# Mutating an antibody Fv against a NIPSNAP domain-containing protein

The surface covered by the starting antibody fragment (Fv) lay mostly on the β-strands of a NIPSNAP domain-containing protein from Actinomycetota. Aromatic and aliphatic side chains formed a hydrophobic patch there, with charged residues around it.

Target sequence: MLEMGFFRVREAKVDDLRSWMKEIEDREGEVLETFRNEGTRHERAFLLEGSDGPVLVYVMEVDDPEKARRAYADSKLPIDAEHRRVMGEVLVGGAEAEELLNISARRER

Starting design: VH: QVQLQHSGGGLEQPGGSLRISCAASGFSSYNNYESWVRQAPGKGLQWVSTINDFLGFIHYADSVRGRFTVSRDTSKNMVYLQMNSLRVEDTALYYCVKMEFGNDFWGQGTLVTVSS VL: DIQMTQSPATLSVSPGETVTLSCRASQSVGSGVAWYRHKAGQAPMILVSGASNRDSGAPARFSGSGYGTEFTLTITSLQSEDFAVYYCLQTFYFKHTFGQGTKVEVK

The predicted pose of the binder on its target:
Amino acid sequence: MLEMGFFRVREAKVDDLRSWMKEIEDREGEVLETFRNEGTRHERAFLLEGSDGPVLVYVMEVDDPEKARRAYADSKLPIDAEHRRVMGEVLVGGAEAEELLNISARRER
Amino acid sequence: QVQLQHSGGGLEQPGGSLRISCAASGFSSYNNYESWVRQAPGKGLQWVSTINDFLGFIHYADSVRGRFTVSRDTSKNMVYLQMNSLRVEDTALYYCVKMEFGNDFWGQGTLVTVSS
Amino acid sequence: DIQMTQSPATLSVSPGETVTLSCRASQSVGSGVAWYRHKAGQAPMILVSGASNRDSGAPARFSGSGYGTEFTLTITSLQSEDFAVYYCLQTFYFKHTFGQGTKVEVK
Repeated sequence: MLEMGFFRVREAKVDDLRSWMKEIEDREGEVLETFRNEGTRHERAFLLEGSDGPVLVYVMEVDDPEKARRAYADSKLPIDAEHRRVMGEVLVGGAEAEELLNISARRER
Repeated sequence: QVQLQHSGGGLEQPGGSLRISCAASGFSSYNNYESWVRQAPGKGLQWVSTINDFLGFIHYADSVRGRFTVSRDTSKNMVYLQMNSLRVEDTALYYCVKMEFGNDFWGQGTLVTVSS
Repeated sequence: DIQMTQSPATLSVSPGETVTLSCRASQSVGSGVAWYRHKAGQAPMILVSGASNRDSGAPARFSGSGYGTEFTLTITSLQSEDFAVYYCLQTFYFKHTFGQGTKVEVK
């Protein structure tokens, strides 16, 4: 299952967001532990310029979206707590996106 | 088919506590927001809180921050509003709202009355 | 916090008339405004999102416009169910803000 999130970024915090994402890449071992707990296979994040300012687009490939949300919400891993704090500081609102197409070569479970 | 069912509510004294809840079904995994909205007698709509599903952070109106706590039980598709240190001005009809891409779904509301 | 100010506070009109309701934000909220109709005893009904996108469940007589700080809702050929209170809501920021409402009542 591909899961996506669309969030408006506080312009003054764009560099903080970039720095955090780079730190996550440097802490891959901790990220992989989070992935095992969530059933996450792949995570990508994009920063793009929207009409109302910068937008963070999160893309996650997960086995079970509800399991992944619960595992993240219940996580005691330091990196997950830091991620929640940083996202709360850098994001200002949701961004709307209309899904126009969703086709999968694998059958959903 | 998005369906929202309220439970809880009732009468409580100032300084007391109450928990209200909303059962939600038929939601997609793309739904990032669940909100509580209230309306006091003779007043307009007031946003109370929002929980973000994707990143798990929560925002509150200043009038309730520190007194109210939102939580979710995703295994039961439940959203809860724990209301502590209740005040008379918290008397209102409380709606749960699920927001999906400009569409939203409203429960019918549950009444909370705070009086001595 | 963003303040949303609606005008007029009350509007007295006859069925079949066209009305325009206004909503002003204290600072720019881009296109992040929704409009609701709220009839007593019922849950609020979304009419417009994103300032101008009519909800699929909303009658065609409703249209919205605006950007930044100034927003309008237009109701053409007002029907009996349209005598209600109307709210604008900004969702541009996570801390959402309703306007105080405009009551549309029969003359």

Numbering is sequential along each chain and follows no antibody scheme. Binder residues are marked VH or VL, and all others belong to the target. The structures and all effects on binding were a prediction model's presumably reasonable guesses, not measurements.

In the starting complex, VH Phe54, VH Leu55 and VH Phe57 covered the patch around Phe7, Tyr58, Met60, Met87 and Leu91. VL Phe94 lay along Leu91, Val92 and Gly93, while VL Phe92 met Arg8 and Asp52. Each trial was built on and compared with the template, meaning the best design so far.

## Trial 1: VL Y93F + VL F94K

With VL Y93F + VL F94K in CDR-L3, the design was predicted to bind far more weakly. VL Tyr93 had rested against Val92, and VL Phe94 had both packed there and made a backbone-to-backbone hydrogen bond with it. The variant had no reliable pose. A charged lysine may have suited this nonpolar stretch poorly, but the two mutations were not separated.

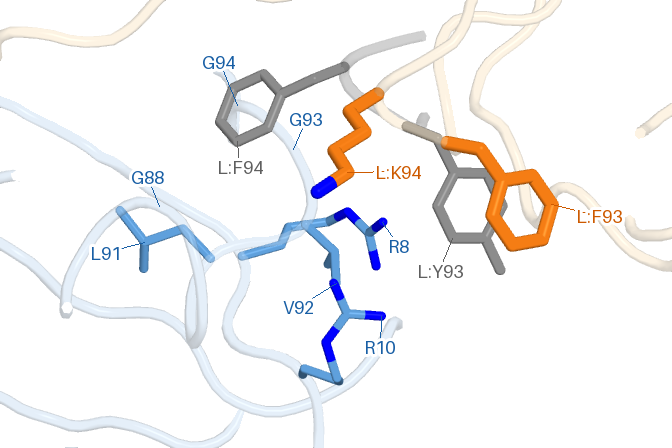
VL Y93F + VL F94K is overlaid on the template's pose near Leu91, Val92 and Gly93, with old side chains gray, new ones orange and target residues blue. These views use one predicted model apiece and draw its polar contacts as dashes; some don't hold up in repeat predictions, and the text doesn't count them.

## Trial 2: VL S31Q + VL F94R

The pair VL S31Q + VL F94R was predicted to destabilize the complex greatly. VL Ser31 in CDR-L1 had only grazed Asp52, whereas VL Phe94 had lain closely against the target. The variant could not be placed with confidence. Exchanging that ring for a flexible cation seemed the likelier cause, though the glutamine may have contributed.

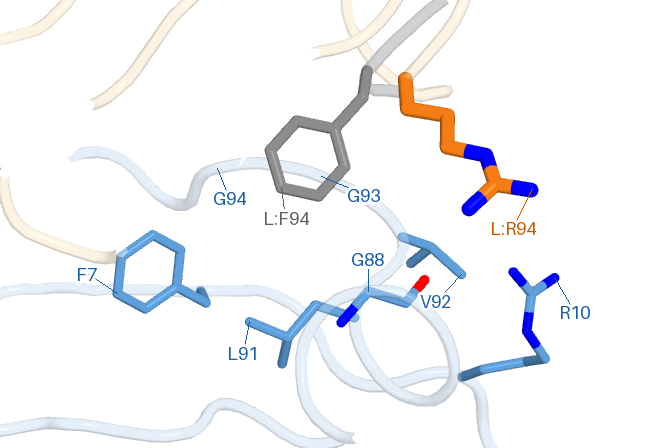
VL F94R is superimposed on the template's pose beside Phe7, Arg10, Leu91 and Val92.

## Trial 3: VL G30N + VL F94L

Much weaker binding was predicted for VL G30N + VL F94L. VL Gly30 had sat at the edge of Asp52, and asparagine added a side chain where there had been none. Leucine kept VL position 94 hydrophobic but lacked the flat ring. No dependable pose emerged to show which change mattered.

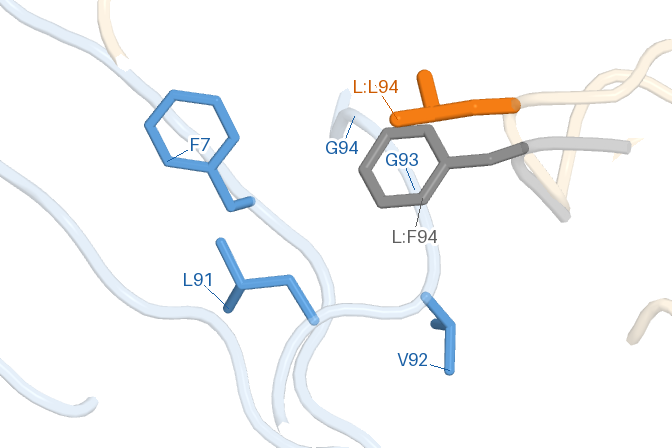
VL F94L is shown with Phe7, Leu91, Val92 and Gly93.

## Trial 4: VL Y93R + VL F94Y

Combining VL Y93R + VL F94Y was predicted to weaken binding sharply. Both original rings had touched Val92, and the variant's position on the target was uncertain. VL position 94 remained aromatic, so its added hydroxyl, the neighboring positive charge or both may have been responsible.

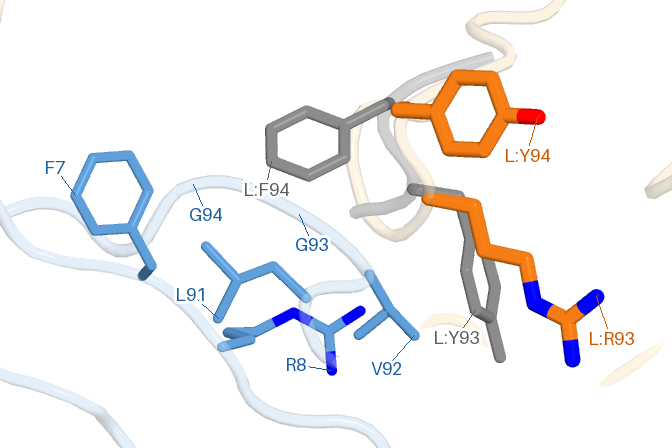
VL Y93R + VL F94Y is laid over the template's pose near Arg8, Leu91, Val92 and Gly93.

## Trial 5: VL F94L

On its own, VL F94L was predicted to destabilize the complex severely. The packing along Leu91, Val92 and Gly93 gave way to an unreliable pose, so this mutation was enough to produce a loss like that of trial 3. Hydrophobicity alone apparently did not suffice. A flat ring probably fitted this stretch better than a branched side chain.

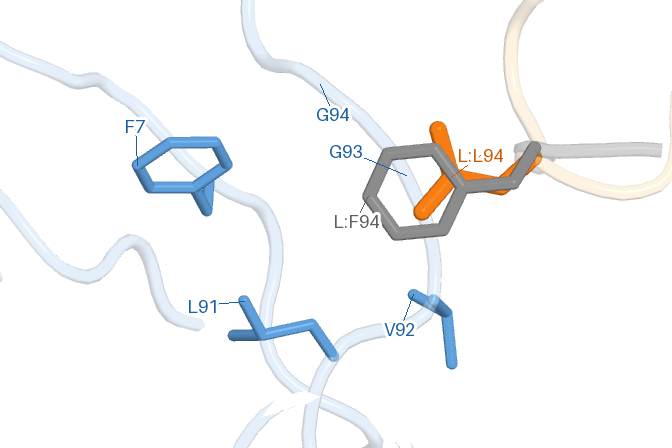
The single mutation VL F94L appears beside Phe7, Leu91, Val92 and Gly93.

## Trial 6: VH F54H

VH F54H in CDR-H2 left predicted binding about the same, and the template was kept. The phenylalanine had contacted Glu3, Met4, Gly5, Phe7, Tyr58 and Met60, whereas histidine hydrogen-bonded to Glu3. Elsewhere, VH Tyr30 reached Met4, VL Ser31 gained a backbone hydrogen bond to Asp52, and VH Leu55 left Met87. The new interactions may have offset the lost packing.

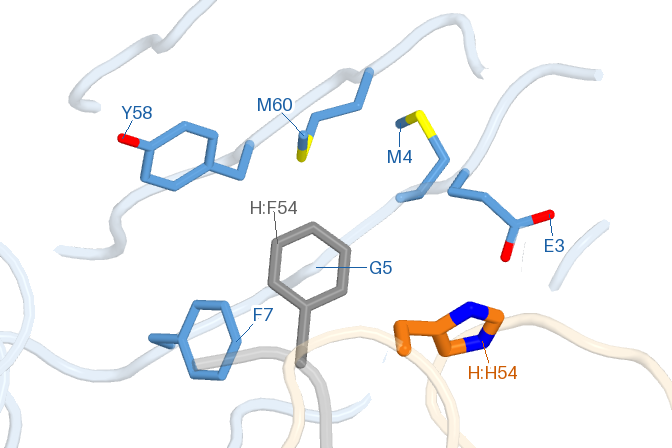
VH F54H is shown among Glu3, Met4, Phe7, Tyr58 and Met60.

## Trial 7: VL F94T

The VL F94T variant was predicted to bind much more weakly, and it had no trustworthy pose. Threonine is small, polar and branched close to the backbone. Although common in β-strands, it probably could not cover Leu91, Val92 and Gly93 as the phenyl ring had.

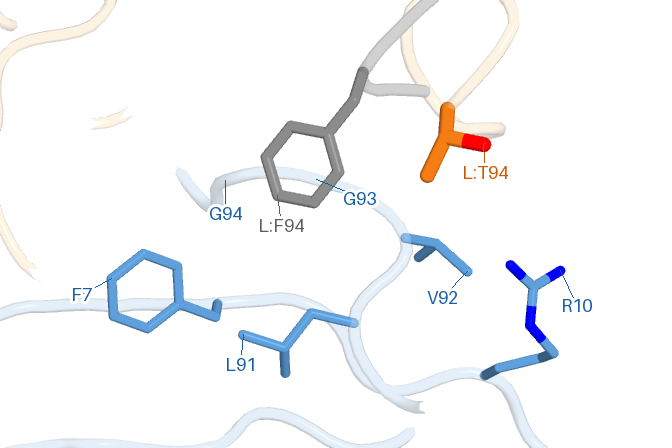
VL F94T is drawn with Phe7, Arg10, Leu91, Val92 and Gly93.

## Trial 8: VH F54N + VL F92R

A large destabilization was predicted for VH F54N + VL F92R. These mutations took one ring from the hydrophobic patch and another from Arg8 and Asp52, and the new contacts could not be assigned reliably. Asparagine offered little nonpolar surface, and the arginine may have been repelled by Arg8, but neither effect was isolated.

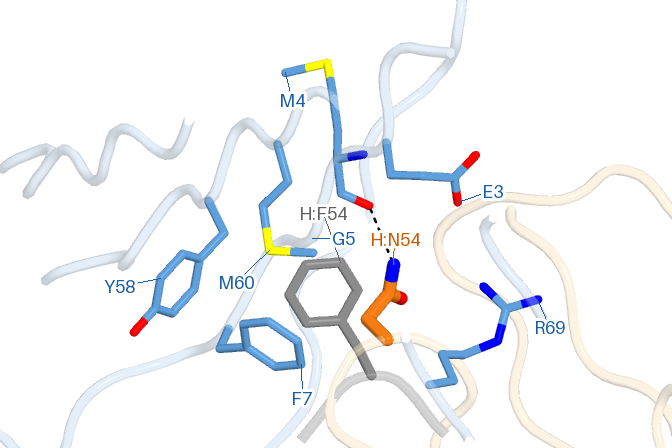
VH F54N appears with Glu3, Phe7, Tyr58, Met60 and Arg69.

## Trial 9: VH L55H

With VH L55H in CDR-H2, the design was predicted to bind about as tightly as the template, which stayed in place. Leucine had touched Phe7, Tyr58 and Met87, while histidine lay against Met60 and Tyr72. VH Tyr30 also gained contact with Met4, and VH Tyr33 with Gly94. One set of packing partners seemed to substitute for another.

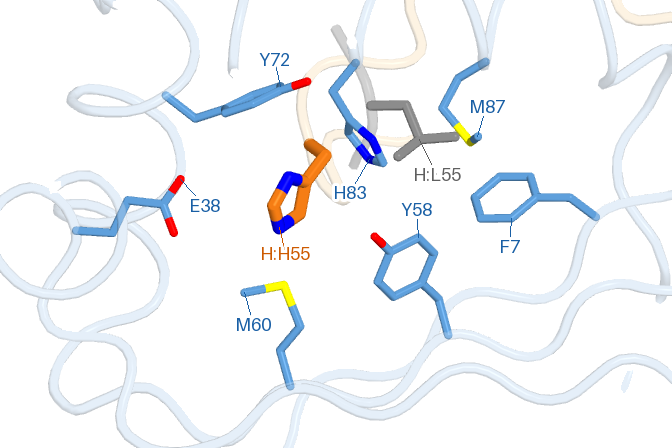
VH L55H is shown among Phe7, Tyr58, Met60, Tyr72 and Met87.

## Trial 10: VL F92W

VL F92W in CDR-L3 made little difference to predicted stability and was not adopted. Tryptophan preserved the backbone hydrogen bond to Arg8 and the packing against Arg8 and Asp52, suggesting that there was room for a larger ring. VH Thr74 picked up Arg70, while VH Phe101 lost Ala97.

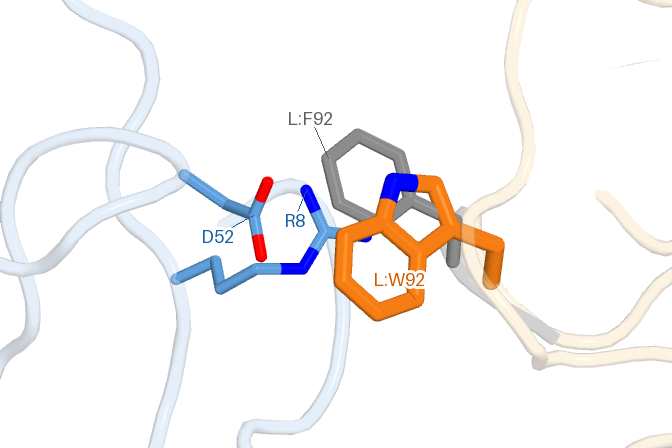
VL F92W is drawn beside Arg8 and Asp52.

## Trial 11: VH F54V + VL F94Y

Together, VH F54V + VL F94Y were predicted to destabilize the complex. Valine gave up the broad contact of VH Phe54 and only brushed Arg69 and Tyr72. VL Tyr94 kept the old ring's packing and the backbone bond with Val92, and added a hydrogen bond to the Gly93 backbone. Elsewhere, VH Tyr30 gained Met4 and Gly5, VH Thr74 hydrogen-bonded to Asp74, and VH Phe101 lost Ala97. The contacts pointed toward the small valine, although a cost from the tyrosine could not be excluded.

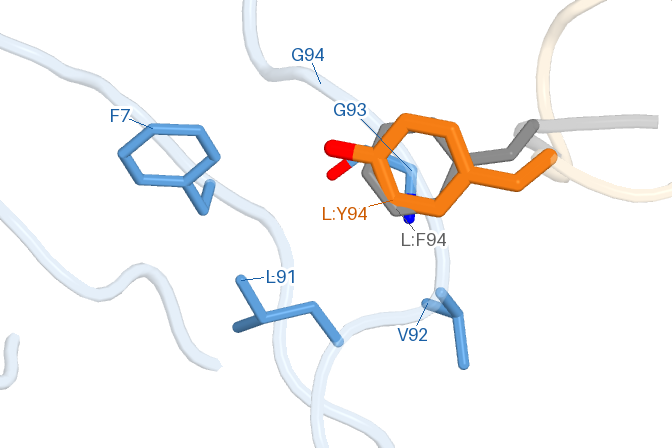
VL F94Y is shown with Phe7, Leu91, Val92 and Gly93.

## Trial 12: VH F57Y

Predicted binding was essentially unchanged by VH F57Y in CDR-H2, so the template remained. Phenylalanine had pressed against Met87 and Leu91, but tyrosine only skimmed them, and VH Leu55 also lost Met87. The contacts did not explain why this looser fit carried no clear cost.

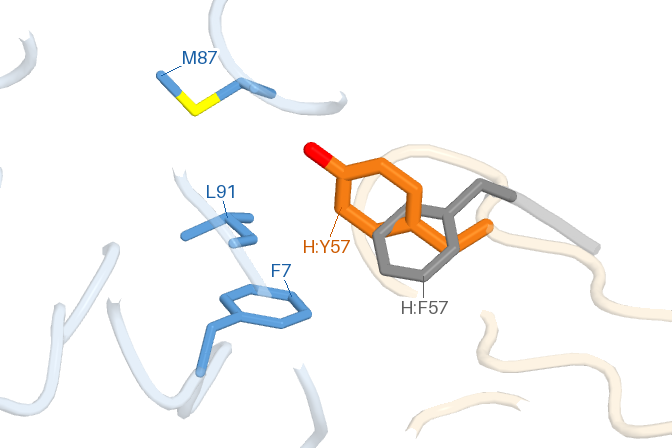
VH F57Y appears near Phe7, Met87 and Leu91, with the template overlaid on the new pose.

## Trial 13: VL S31Y

VL S31Y in CDR-L1 was predicted to be roughly neutral and was not carried forward. Serine had made marginal contact with Asp52, and the larger tyrosine found no consistent partner, so its extra surface apparently went unused. In the framework, VH Thr74 gained contact with Arg70.

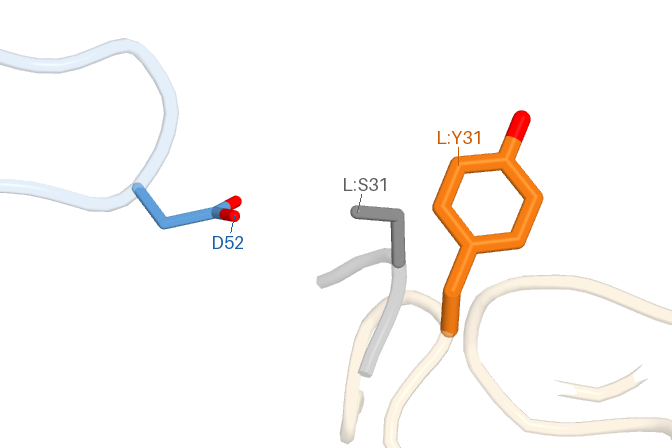
VL S31Y is drawn with Asp52.

## Trial 14: VH F101Y + VL F94N

The design carrying VH F101Y + VL F94N was predicted to bind far more weakly. In CDR-H3, VH Phe101 had rested on Ala97, but tyrosine made no lasting contact. VL Asn94 retained the backbone bond and packing with Val92 while losing Leu91 and Gly93. The pose shifted, and VH His59 met Gly88. The backbone bond may have needed a ring beside it, though either mutation could have contributed to the loss.

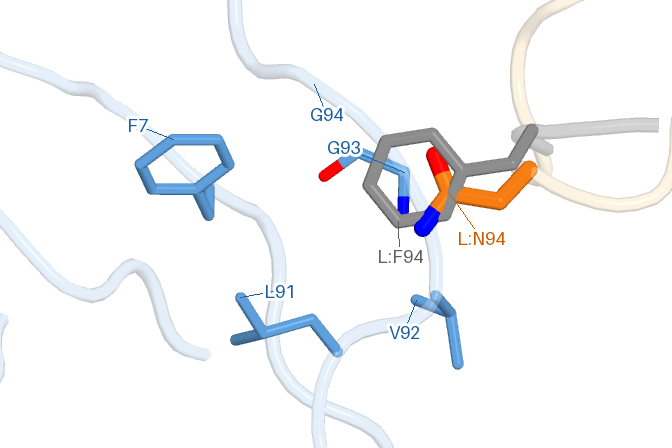
VL F94N is shown beside Phe7, Leu91, Val92 and Gly93.

## Trial 15: VH F101Q + VL Y93F

VH F101Q + VL Y93F was predicted to leave stability about where it was, and neither mutation was kept. Glutamine lay against Glu98 where the ring had touched Ala97. VL Phe93 only grazed Val92 and Gly93, and VH Leu55 lost Met87. In this combination, neither the CDR-H3 ring nor the hydroxyl of VL Tyr93 appeared essential.

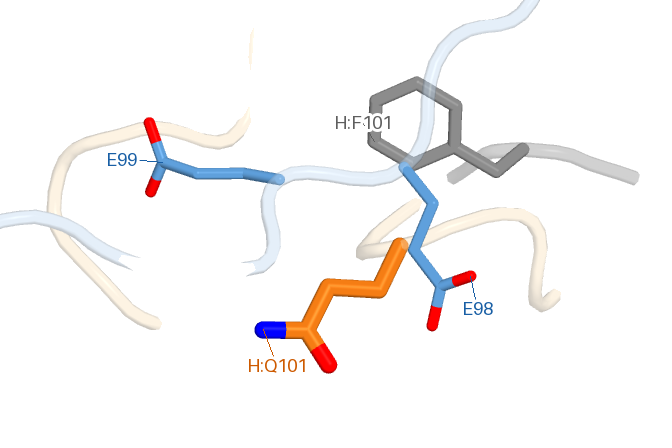
VH F101Q appears near Glu98 and Glu99, with the template superimposed on the new pose.

## Trial 16: VH L55F

With VH L55F in CDR-H2, the design was predicted to bind more tightly, and it became the template. Phenylalanine kept the leucine's contacts with Phe7, Tyr58 and Met87 and also reached Leu91. The larger nonpolar side chain probably filled this part of the patch more completely. The more polar histidine ring of trial 9 had settled against different residues without a gain.

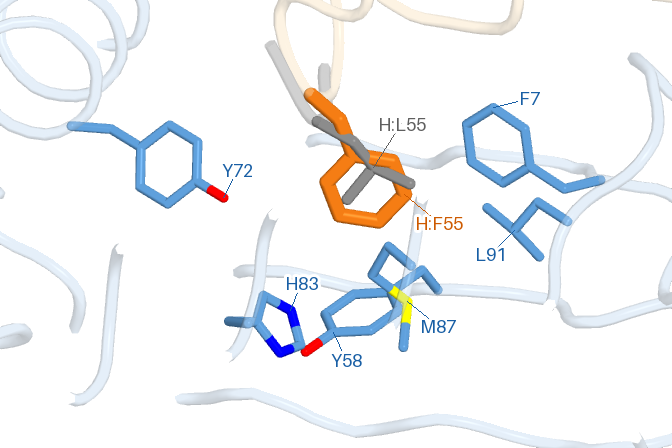
VH L55F is shown among Phe7, Tyr58, Met87 and Leu91.

## Trial 17: VL N53R + VL T91Y

Added to the new template, VL N53R + VL T91Y was predicted to stabilize the complex, and both mutations were carried forward. Neither original residue had made a persistent contact with the target. VL Arg53 in CDR-L2 now formed a salt bridge with the loop residue Glu96, while VL Tyr91 in CDR-L3 packed against the same glutamate and hydrogen-bonded to it. A cation and a hydroxyl both suit a carboxylate, and the longer side chains presumably supplied the reach. Their separate contributions remained unknown.

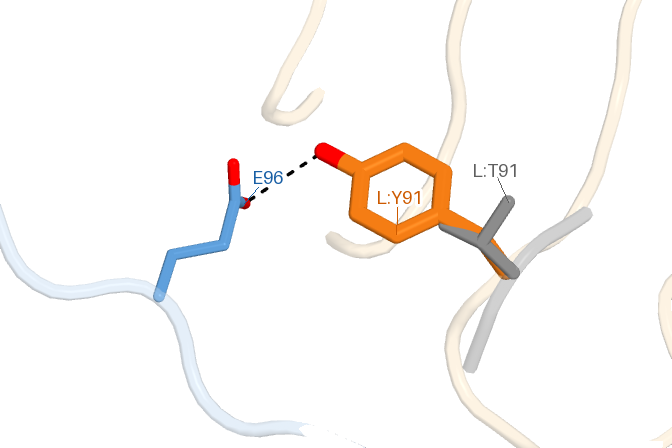
VL T91Y is drawn with Glu96.

## Trial 18: VH N52Y + VL F92T

Weaker binding was predicted for VH N52Y + VL F92T, and the template was retained. VH Asn52 in CDR-H2 had lain against Phe7, whereas tyrosine only brushed Gly94. VL Thr92 still touched Arg8 but lost the backbone hydrogen bond to it and the contact with Asp52. Too much bulk at the first site, too little at the second, or both could have explained the result.

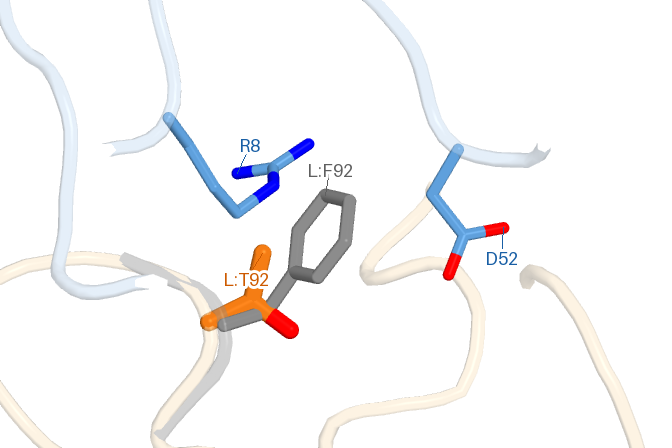
VL F92T is shown beside Arg8 and Asp52.

## Final design: VH L55F + VL N53R + VL T91Y

The best design came from trial 17 and carried VH L55F + VL N53R + VL T91Y. It was predicted to bind more tightly than the starting design, and its interface was modelled with confidence.

Final sequence: VH: QVQLQHSGGGLEQPGGSLRISCAASGFSSYNNYESWVRQAPGKGLQWVSTINDFFGFIHYADSVRGRFTVSRDTSKNMVYLQMNSLRVEDTALYYCVKMEFGNDFWGQGTLVTVSS VL: DIQMTQSPATLSVSPGETVTLSCRASQSVGSGVAWYRHKAGQAPMILVSGASRRDSGAPARFSGSGYGTEFTLTITSLQSEDFAVYYCLQYFYFKHTFGQGTKVEVK

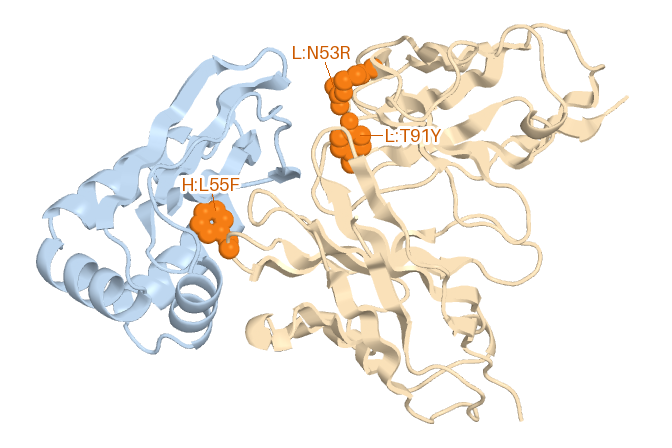
The whole final complex is shown with the target pale blue, the binder pale orange and the side chains of VH L55F + VL N53R + VL T91Y as orange spheres.

## What the predictions favored on this target

The clearest preference was for phenylalanine at VL position 94, with its ring along Leu91, Val92 and Gly93 and its backbone bonded to Val92. Every variant that replaced it was predicted to bind more weakly. Leucine and threonine did so alone, while lysine, arginine, asparagine and tyrosine were tried only alongside other mutations.

On the hydrophobic patch, the best design placed phenylalanines at VH positions 54, 55 and 57, and the gain at VH position 55 was shown in isolation. Histidine at VH position 54 or 55 and tyrosine at VH position 57 were tolerated without benefit. At the charged edge, the predictions favored long side chains that complemented Glu96, supplied jointly by VL Arg53 and VL Tyr91. Against Arg8 and Asp52, VL position 92 accepted either phenylalanine or tryptophan.

The predictions argued most strongly against replacing VL Phe94. On the less direct evidence of paired mutations, they also disfavored nonaromatic residues at VH position 54 and VL position 92, and a bulky ring at VH position 52.